A four-helix minibinder against a Bacillales AAA family ATPase

The target, an AAA family ATPase from Bacillales or possibly one domain of it: MKKKIYKRIHIIGSVGSGKTTLAKEISSKLGIPYYELDNVVWIRNKSGDIKRTEQERKEYLTSIIQTDSWIIEGVHNEEWVSNCFNSADLIIFLDTKYSIRTYRIIKRFLKQKLKLEEANYKPTLEIFFKMFKWNRYFEEVSKVDFFNNYGIHKDKIEVIKNVNCIKKCAFLS

The starting binder, 64 residues long: MDYPFLTAAIRRLYEIFRRSGLDALLDNPSPRLRRRAVEALRSGDGRAIIAALLEIIESAERRQ

The site comprises two helical stretches of the target and the loop between them. The first presents Y103, I106, F109, L110 and L114 among several lysines, including K107, K111 and K113. The loop carries K122 and T124, and the second stretch presents L125, F128, F129 and F132. All structures and binding outcomes here are computed predictions, and none is measured. Each step modifies the best variant so far, called the working design, and is compared with it.

Step 1. For the D27E, L53I variant, we would expect weaker binding than for the starting design, which is kept. Binder D27, in helix 2, forms salt bridges with target K113 and K122, while L53, in helix 4, rests against target F109 and L110. The variant has no reliable modelled position. A longer acid may misalign the charges, or a β-branched isoleucine may fit less well.

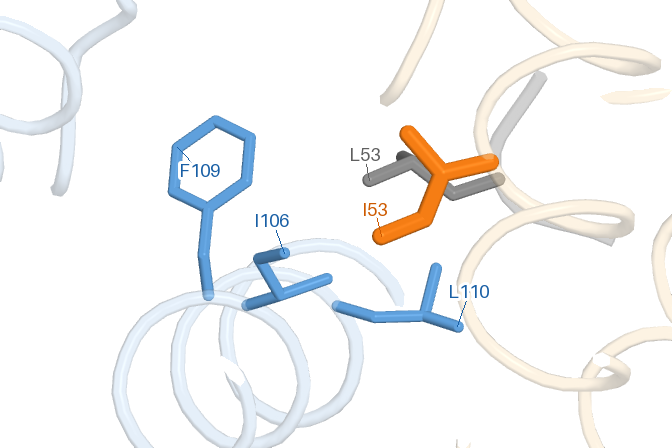
L53I beside target I106, F109 and L110, with the old side chain in gray, the new one in orange and target residues in blue. These views use one predicted model apiece and draw its polar contacts as dashes; the text follows the consensus of the predictions, so the two can differ.

Step 2. Computed binding for L6F with A37E falls far below that of the working design. Binder L6 lies against target S99, and A37, in helix 3, against target L110. The new contacts are uncertain, but phenylalanine could crowd the first spot, and glutamate would bring bulk and charge to a leucine previously met by a methyl group.

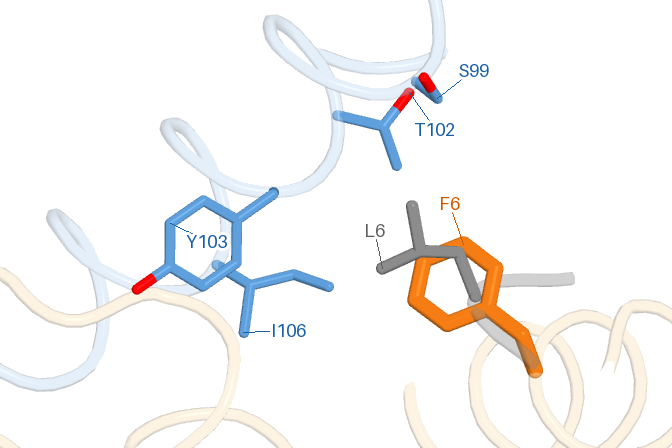
L6F laid onto the earlier design's pose, with target S99, T102, Y103 and I106.

Step 3. After A24E and I49V, predicted binding improves, and this variant becomes the working design. Position 24 makes no lasting target contact with either side chain. Binder I49 touches target Y103 and K107, whereas valine keeps Y103. Elsewhere, binder L26 gains target F109 and I50 gains Y103, while I10, F17 and D23 lose target T102, E126 and L125, respectively. This mixed exchange does not clearly explain the gain.

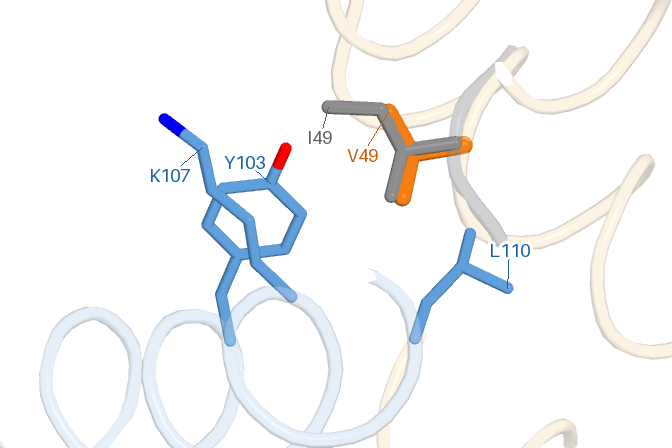
I49V with target Y103, K107 and L110.

Step 4. The G46R, V49L variant may well bind far less tightly than the working design, according to the prediction. Binder G46 only grazes target Y103, and V49 sits against the same ring. No dependable complex emerges. Both substitutions add bulk near this tyrosine, and arginine brings positive charge toward a lysine-rich helix, so crowding and repulsion are both plausible.

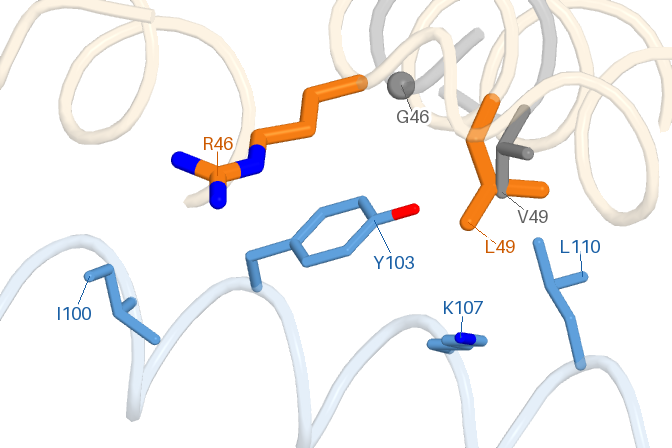
V49L and G46R with target I100, Y103, K107 and L110.

Step 5. With I10A and E15D, the binder is expected to bind far less tightly. Binder I10 spans target I106 and F132, linking the site's two helical stretches, while E15 has no regular partner. The variant cannot be placed with confidence. Alanine probably leaves hydrophobic space unfilled, although aspartate, a poorer helix former than glutamate, could also weaken helix 1.

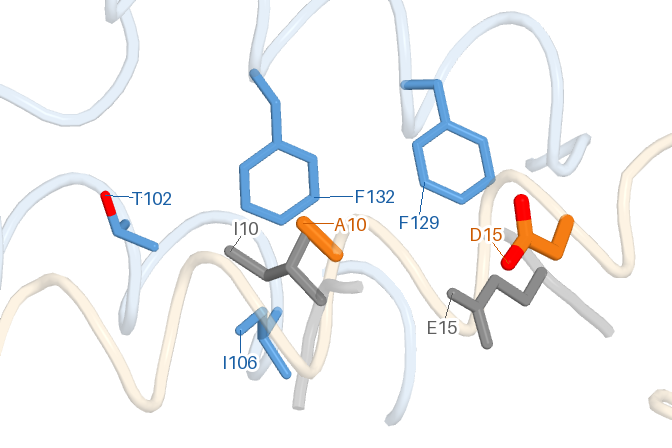
I10A and E15D, with target T102, I106, F129 and F132.

Step 6. For L41V with L53F, we would expect much weaker binding than the working design's. Binder L41 lies among target K107, L110 and K111, and L53 also meets L110. Leucine suits such a spot because lysines offer hydrocarbon stems as well as charged tips. The new arrangement is unresolved, but valine may fall short of these partners, and phenylalanine may overfill its space.

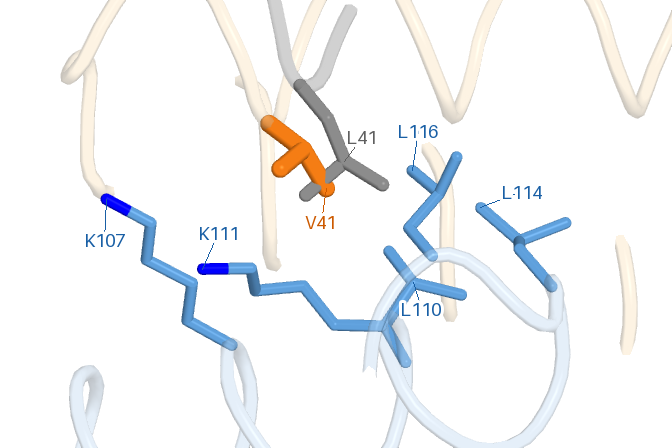
L41V with target K107, L110, K111, L114 and L116.

Step 7. Modelling of L13P, R34K and I50V places the variant far below the working design. Binder L13 contacts target F128 and F129, R34 lies against target L114 and hydrogen-bonds to its backbone, and I50 meets target Y103 and I106. No trustworthy geometry results. Proline within helix 1 is the likeliest cause, since it cannot donate a backbone hydrogen bond, but the other substitutions may contribute.

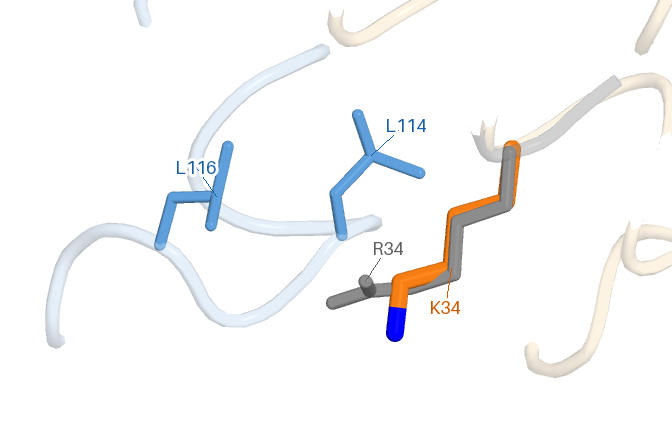
R34K with target L114 and L116.

Step 8. After D23N, D27S and L41M, predicted binding is greatly reduced. Both binder aspartates form salt bridges with target K113, and D23 also touches T124 and hydrogen-bonds to the backbone of L125. The variant's contacts cannot be established, but neither neutral replacement can form a salt bridge. Flexible methionine may also fit target K107, L110 and K111 less snugly than leucine.

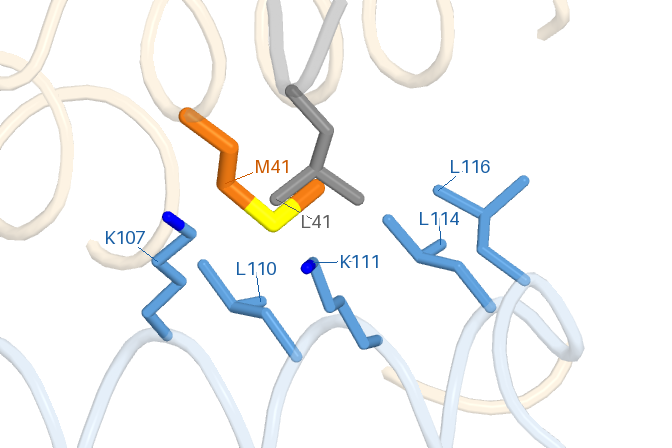
L41M with target K107, L110, K111, L114 and L116.

Step 9. The D23N, L41F variant is predicted to bind far less tightly than the working design, and it finds no convincing placement. Binder D27 is retained this time, which is evidently not enough. Asparagine preserves roughly the shape of D23 but lacks its charge for target K113, while a rigid ring at 41 may be awkward beside target L110. Either could be responsible.

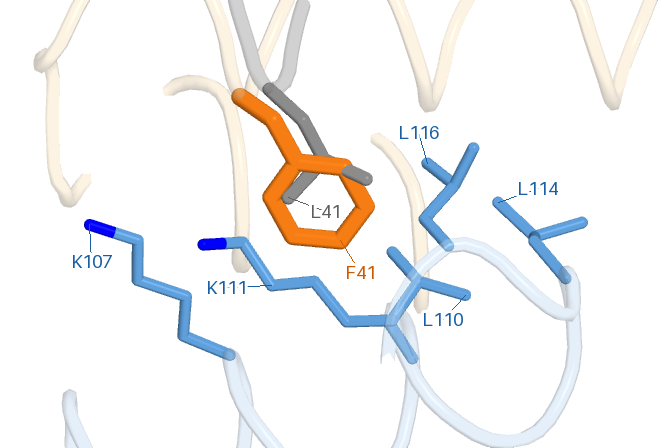
L41F with target K107, L110, K111, L114 and L116.

Step 10. With I10Q, L13Y and G46E, the binder is expected to bind much less tightly. Binder I10 and L13 together cover target I106, F128, F129 and F132, while G46 skims Y103. The bound geometry is uncertain. An amide and a hydroxyl would be costly to bury against that nonpolar surface without hydrogen-bond partners, and the glutamate's effect cannot be separated from theirs.

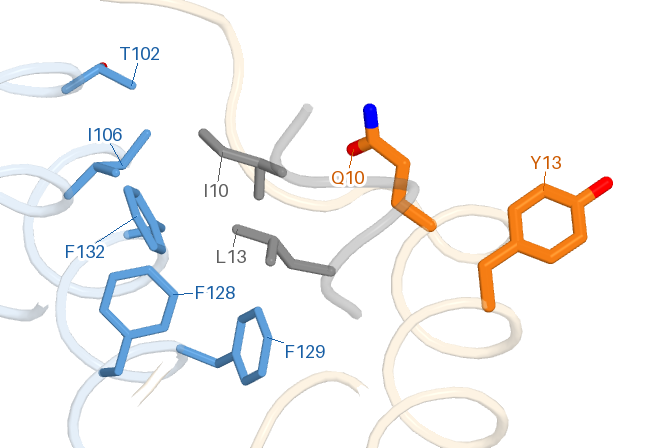
I10Q and L13Y laid onto the earlier design's pose, with target T102, I106, F128, F129 and F132.

Step 11. For D23P with G46E, we would expect far weaker binding than the working design's, and no clear binding mode appears. Proline removes the carboxylate that pairs with target K113. It probably also disturbs the hydrogen bond to the backbone of target L125 and may distort helix 2. Glutamate near target Y103 again accompanies a drastic change, so its own role is unclear.

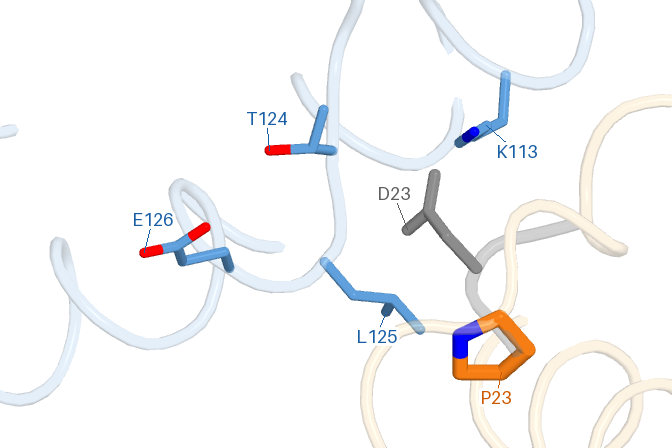
D23P with target K113, T124, L125 and E126.

Step 12. Computed binding for Y3F with L41Y falls below that of the working design. Binder position 3 keeps target Y98 and S99 without its hydroxyl. At 41, tyrosine retains target K107 and K111 but trades L110 for L116. Binder A37 and V38 gain target L114 and L53 gains F109, while I10 loses I106 and L26 loses F109. The larger side chain may shift the binder into a poorer fit, despite the added contacts.

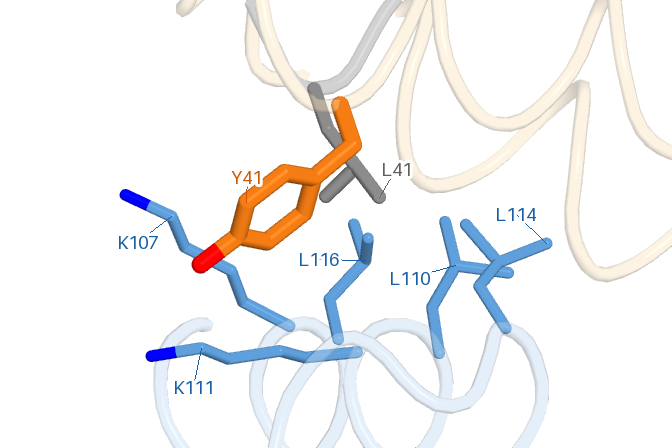
L41Y with target K107, L110, K111, L114 and L116.

Step 13. After T7E, G46P and I57L, predicted binding improves, and all three are carried forward. Binder P46 rests on target Y103, which glycine only brushed. L57 just reaches target L125, and position 7 still has no steady partner. Binder D23 regains its packing against L125, while I50 loses Y103. Proline plausibly gives the aromatic ring a nonpolar surface and stiffens the start of helix 4, where it is easier to accommodate than mid-helix, but the gain belongs to the trio.

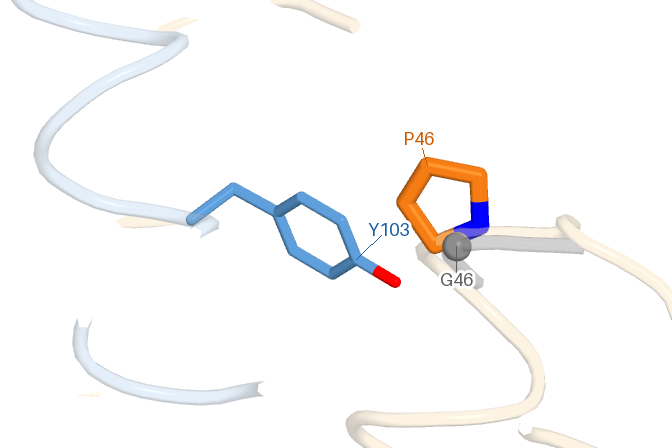
G46P with target Y103.

Step 14. By prediction, the L13M, I50V variant may well bind more tightly than the working design, and it takes over that role. Binder M13 keeps target F128 and F129, and V50 holds I106 while adding Y103. Binder I10, F17 and L57 gain packing against target F129, E126 and L125, respectively. Pliable methionine and a smaller valine may let the surfaces settle together. The result also suggests that I50V is not the main problem in step 7.

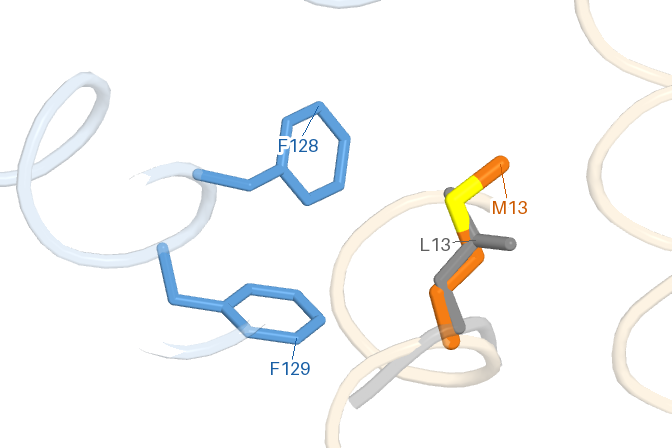
L13M with target F128 and F129.

Step 15. With I10A, D23P and P46E, the binder is expected to bind far less tightly. Alanine at 10 keeps target F132 but loses I106 and F129. Binder D23 lies against target T124 and L125 and hydrogen-bonds to the latter's backbone, whereas proline merely brushes T124 and E126. E46 still meets target Y103, so the losses at 10 and 23 are the likelier causes.

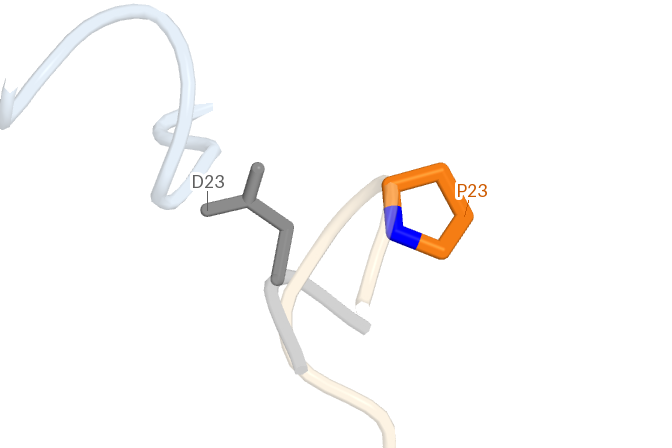
D23P with the old binder laid onto the new pose and no target residue close enough to draw.

Step 16. For M1S, L6Q and I10Y together, we would expect weaker binding than the working design's. Binder residue 1 leaves target Y103 for glancing contact with K97 and S99. Position 6 exchanges packing on target S99, T102 and Y103 for hydrogen bonds to T102 and the S99 backbone. Y10 keeps target F129 and F132 but loses I106. Binder D2 gains a salt bridge with target K97, while Y3 loses Y98 and T102. The new polar bonds apparently do not repay the lost packing.

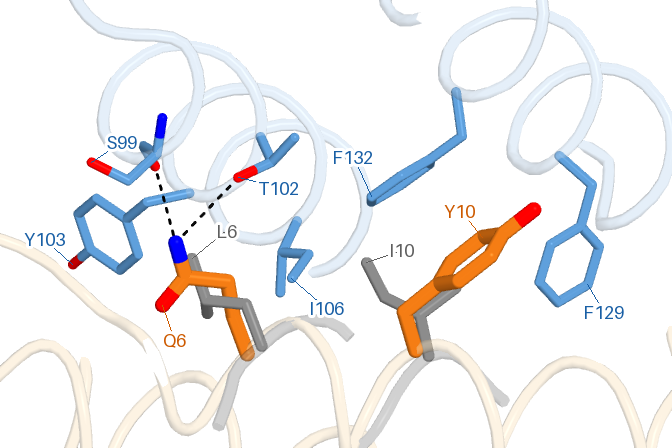
L6Q and I10Y with target S99, T102, Y103, I106, F129 and F132.

Step 17. Modelling of I10A, F17I and P46V places the variant far below the working design. Binder A10 again keeps only target F132. Position 17 gives up target L125 and E126, retains F129 and gains F128, while V46 stays on Y103. Binder M13 shifts from target F129 to I106, Y3 loses T102 and L57 loses L125. Shrinking two side chains on helix 1 probably leaves too little to cover this hydrophobic patch.

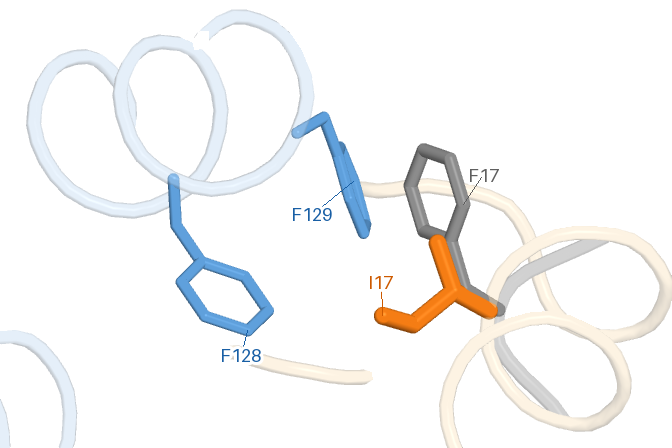
F17I with target F128 and F129, the old binder laid onto the new pose.

Step 18. After V38I and P46E, predicted binding is essentially unchanged, and the working design stays. Either side chain at binder position 38 only skims target L114 and L116, and E46 meets Y103 as proline does. Glutamate thus appears tolerable here, which points toward its companion substitutions in steps 10, 11 and 15.

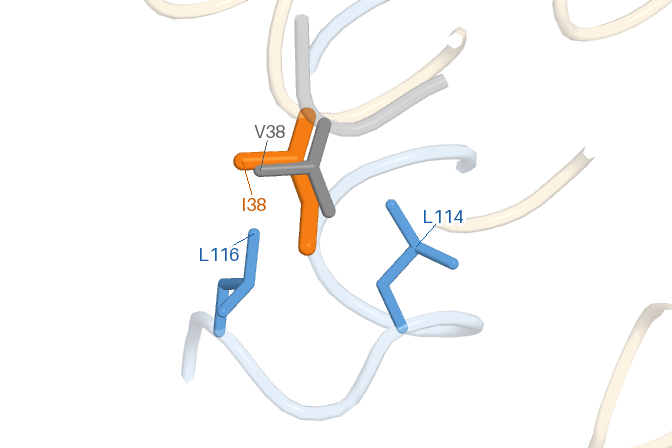
V38I with target L114 and L116.

Step 19. With L6K and L22A, the binder is expected to bind much less tightly. Binder L6 nestles against target S99, T102 and Y103, and L22 lightly touches L125. The variant yields no credible complex. Lysine may bring a charge into a partly buried spot, and alanine may weaken the binder's own packing around helix 2.

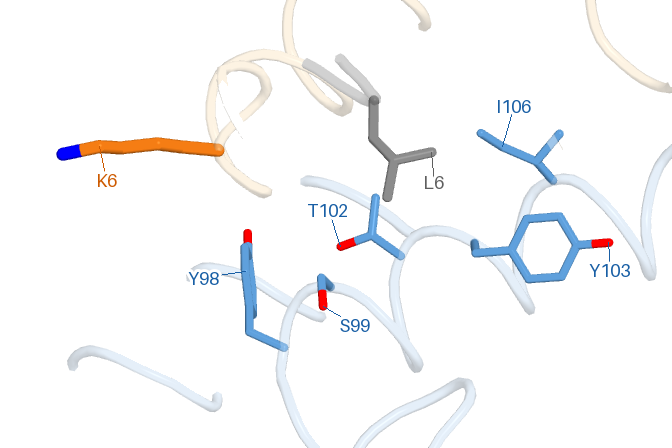
L6K laid onto the earlier design's pose, with target Y98, S99, T102, Y103 and I106.

The best design overall comes from step 14 and is predicted to bind far better than the start. It carries T7E, L13M, A24E, G46P, I49V, I50V and I57L, and its interface is modelled with confidence.

Its sequence: MDYPFLEAAIRRMYEIFRRSGLDELLDNPSPRLRRRAVEALRSGDPRAVVAALLEILESAERRQ

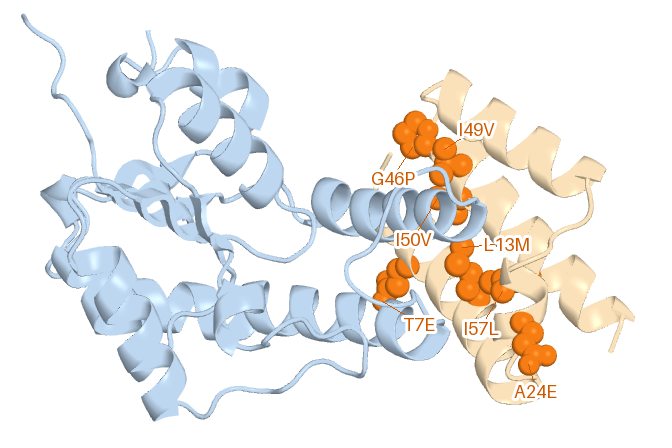
The final complex, with the target in pale blue, the binder in pale orange and the side chains that differ from the start as orange spheres.

The predictions favor a closely fitted nonpolar face, with the caveat that every step changes several residues at once. On binder helix 1, this means leucine at 6 against target S99, T102 and Y103, isoleucine at 10 across I106, F129 and F132, methionine at 13 on F128 and F129, and phenylalanine at 17 on L125 and F129. Around target L110, they favor a small binder residue at 37 and leucines at 41 and 53. Around target Y103, they favor compact valines at 49 and 50 and proline at 46, where glutamate is also tolerated.

The preferred polar contacts come from binder D23, which bonds to the backbone of target L125, D27, which pairs with K113 and K122, and R34, which bonds to the backbone of L114. The predictions argue against removing those acids, placing proline at 13 or 23, shrinking position 10, or putting polar groups at 6, 10 and 37. They also give no support to aromatic bulk at 6, 41 or 53, where fit appears to matter more than size.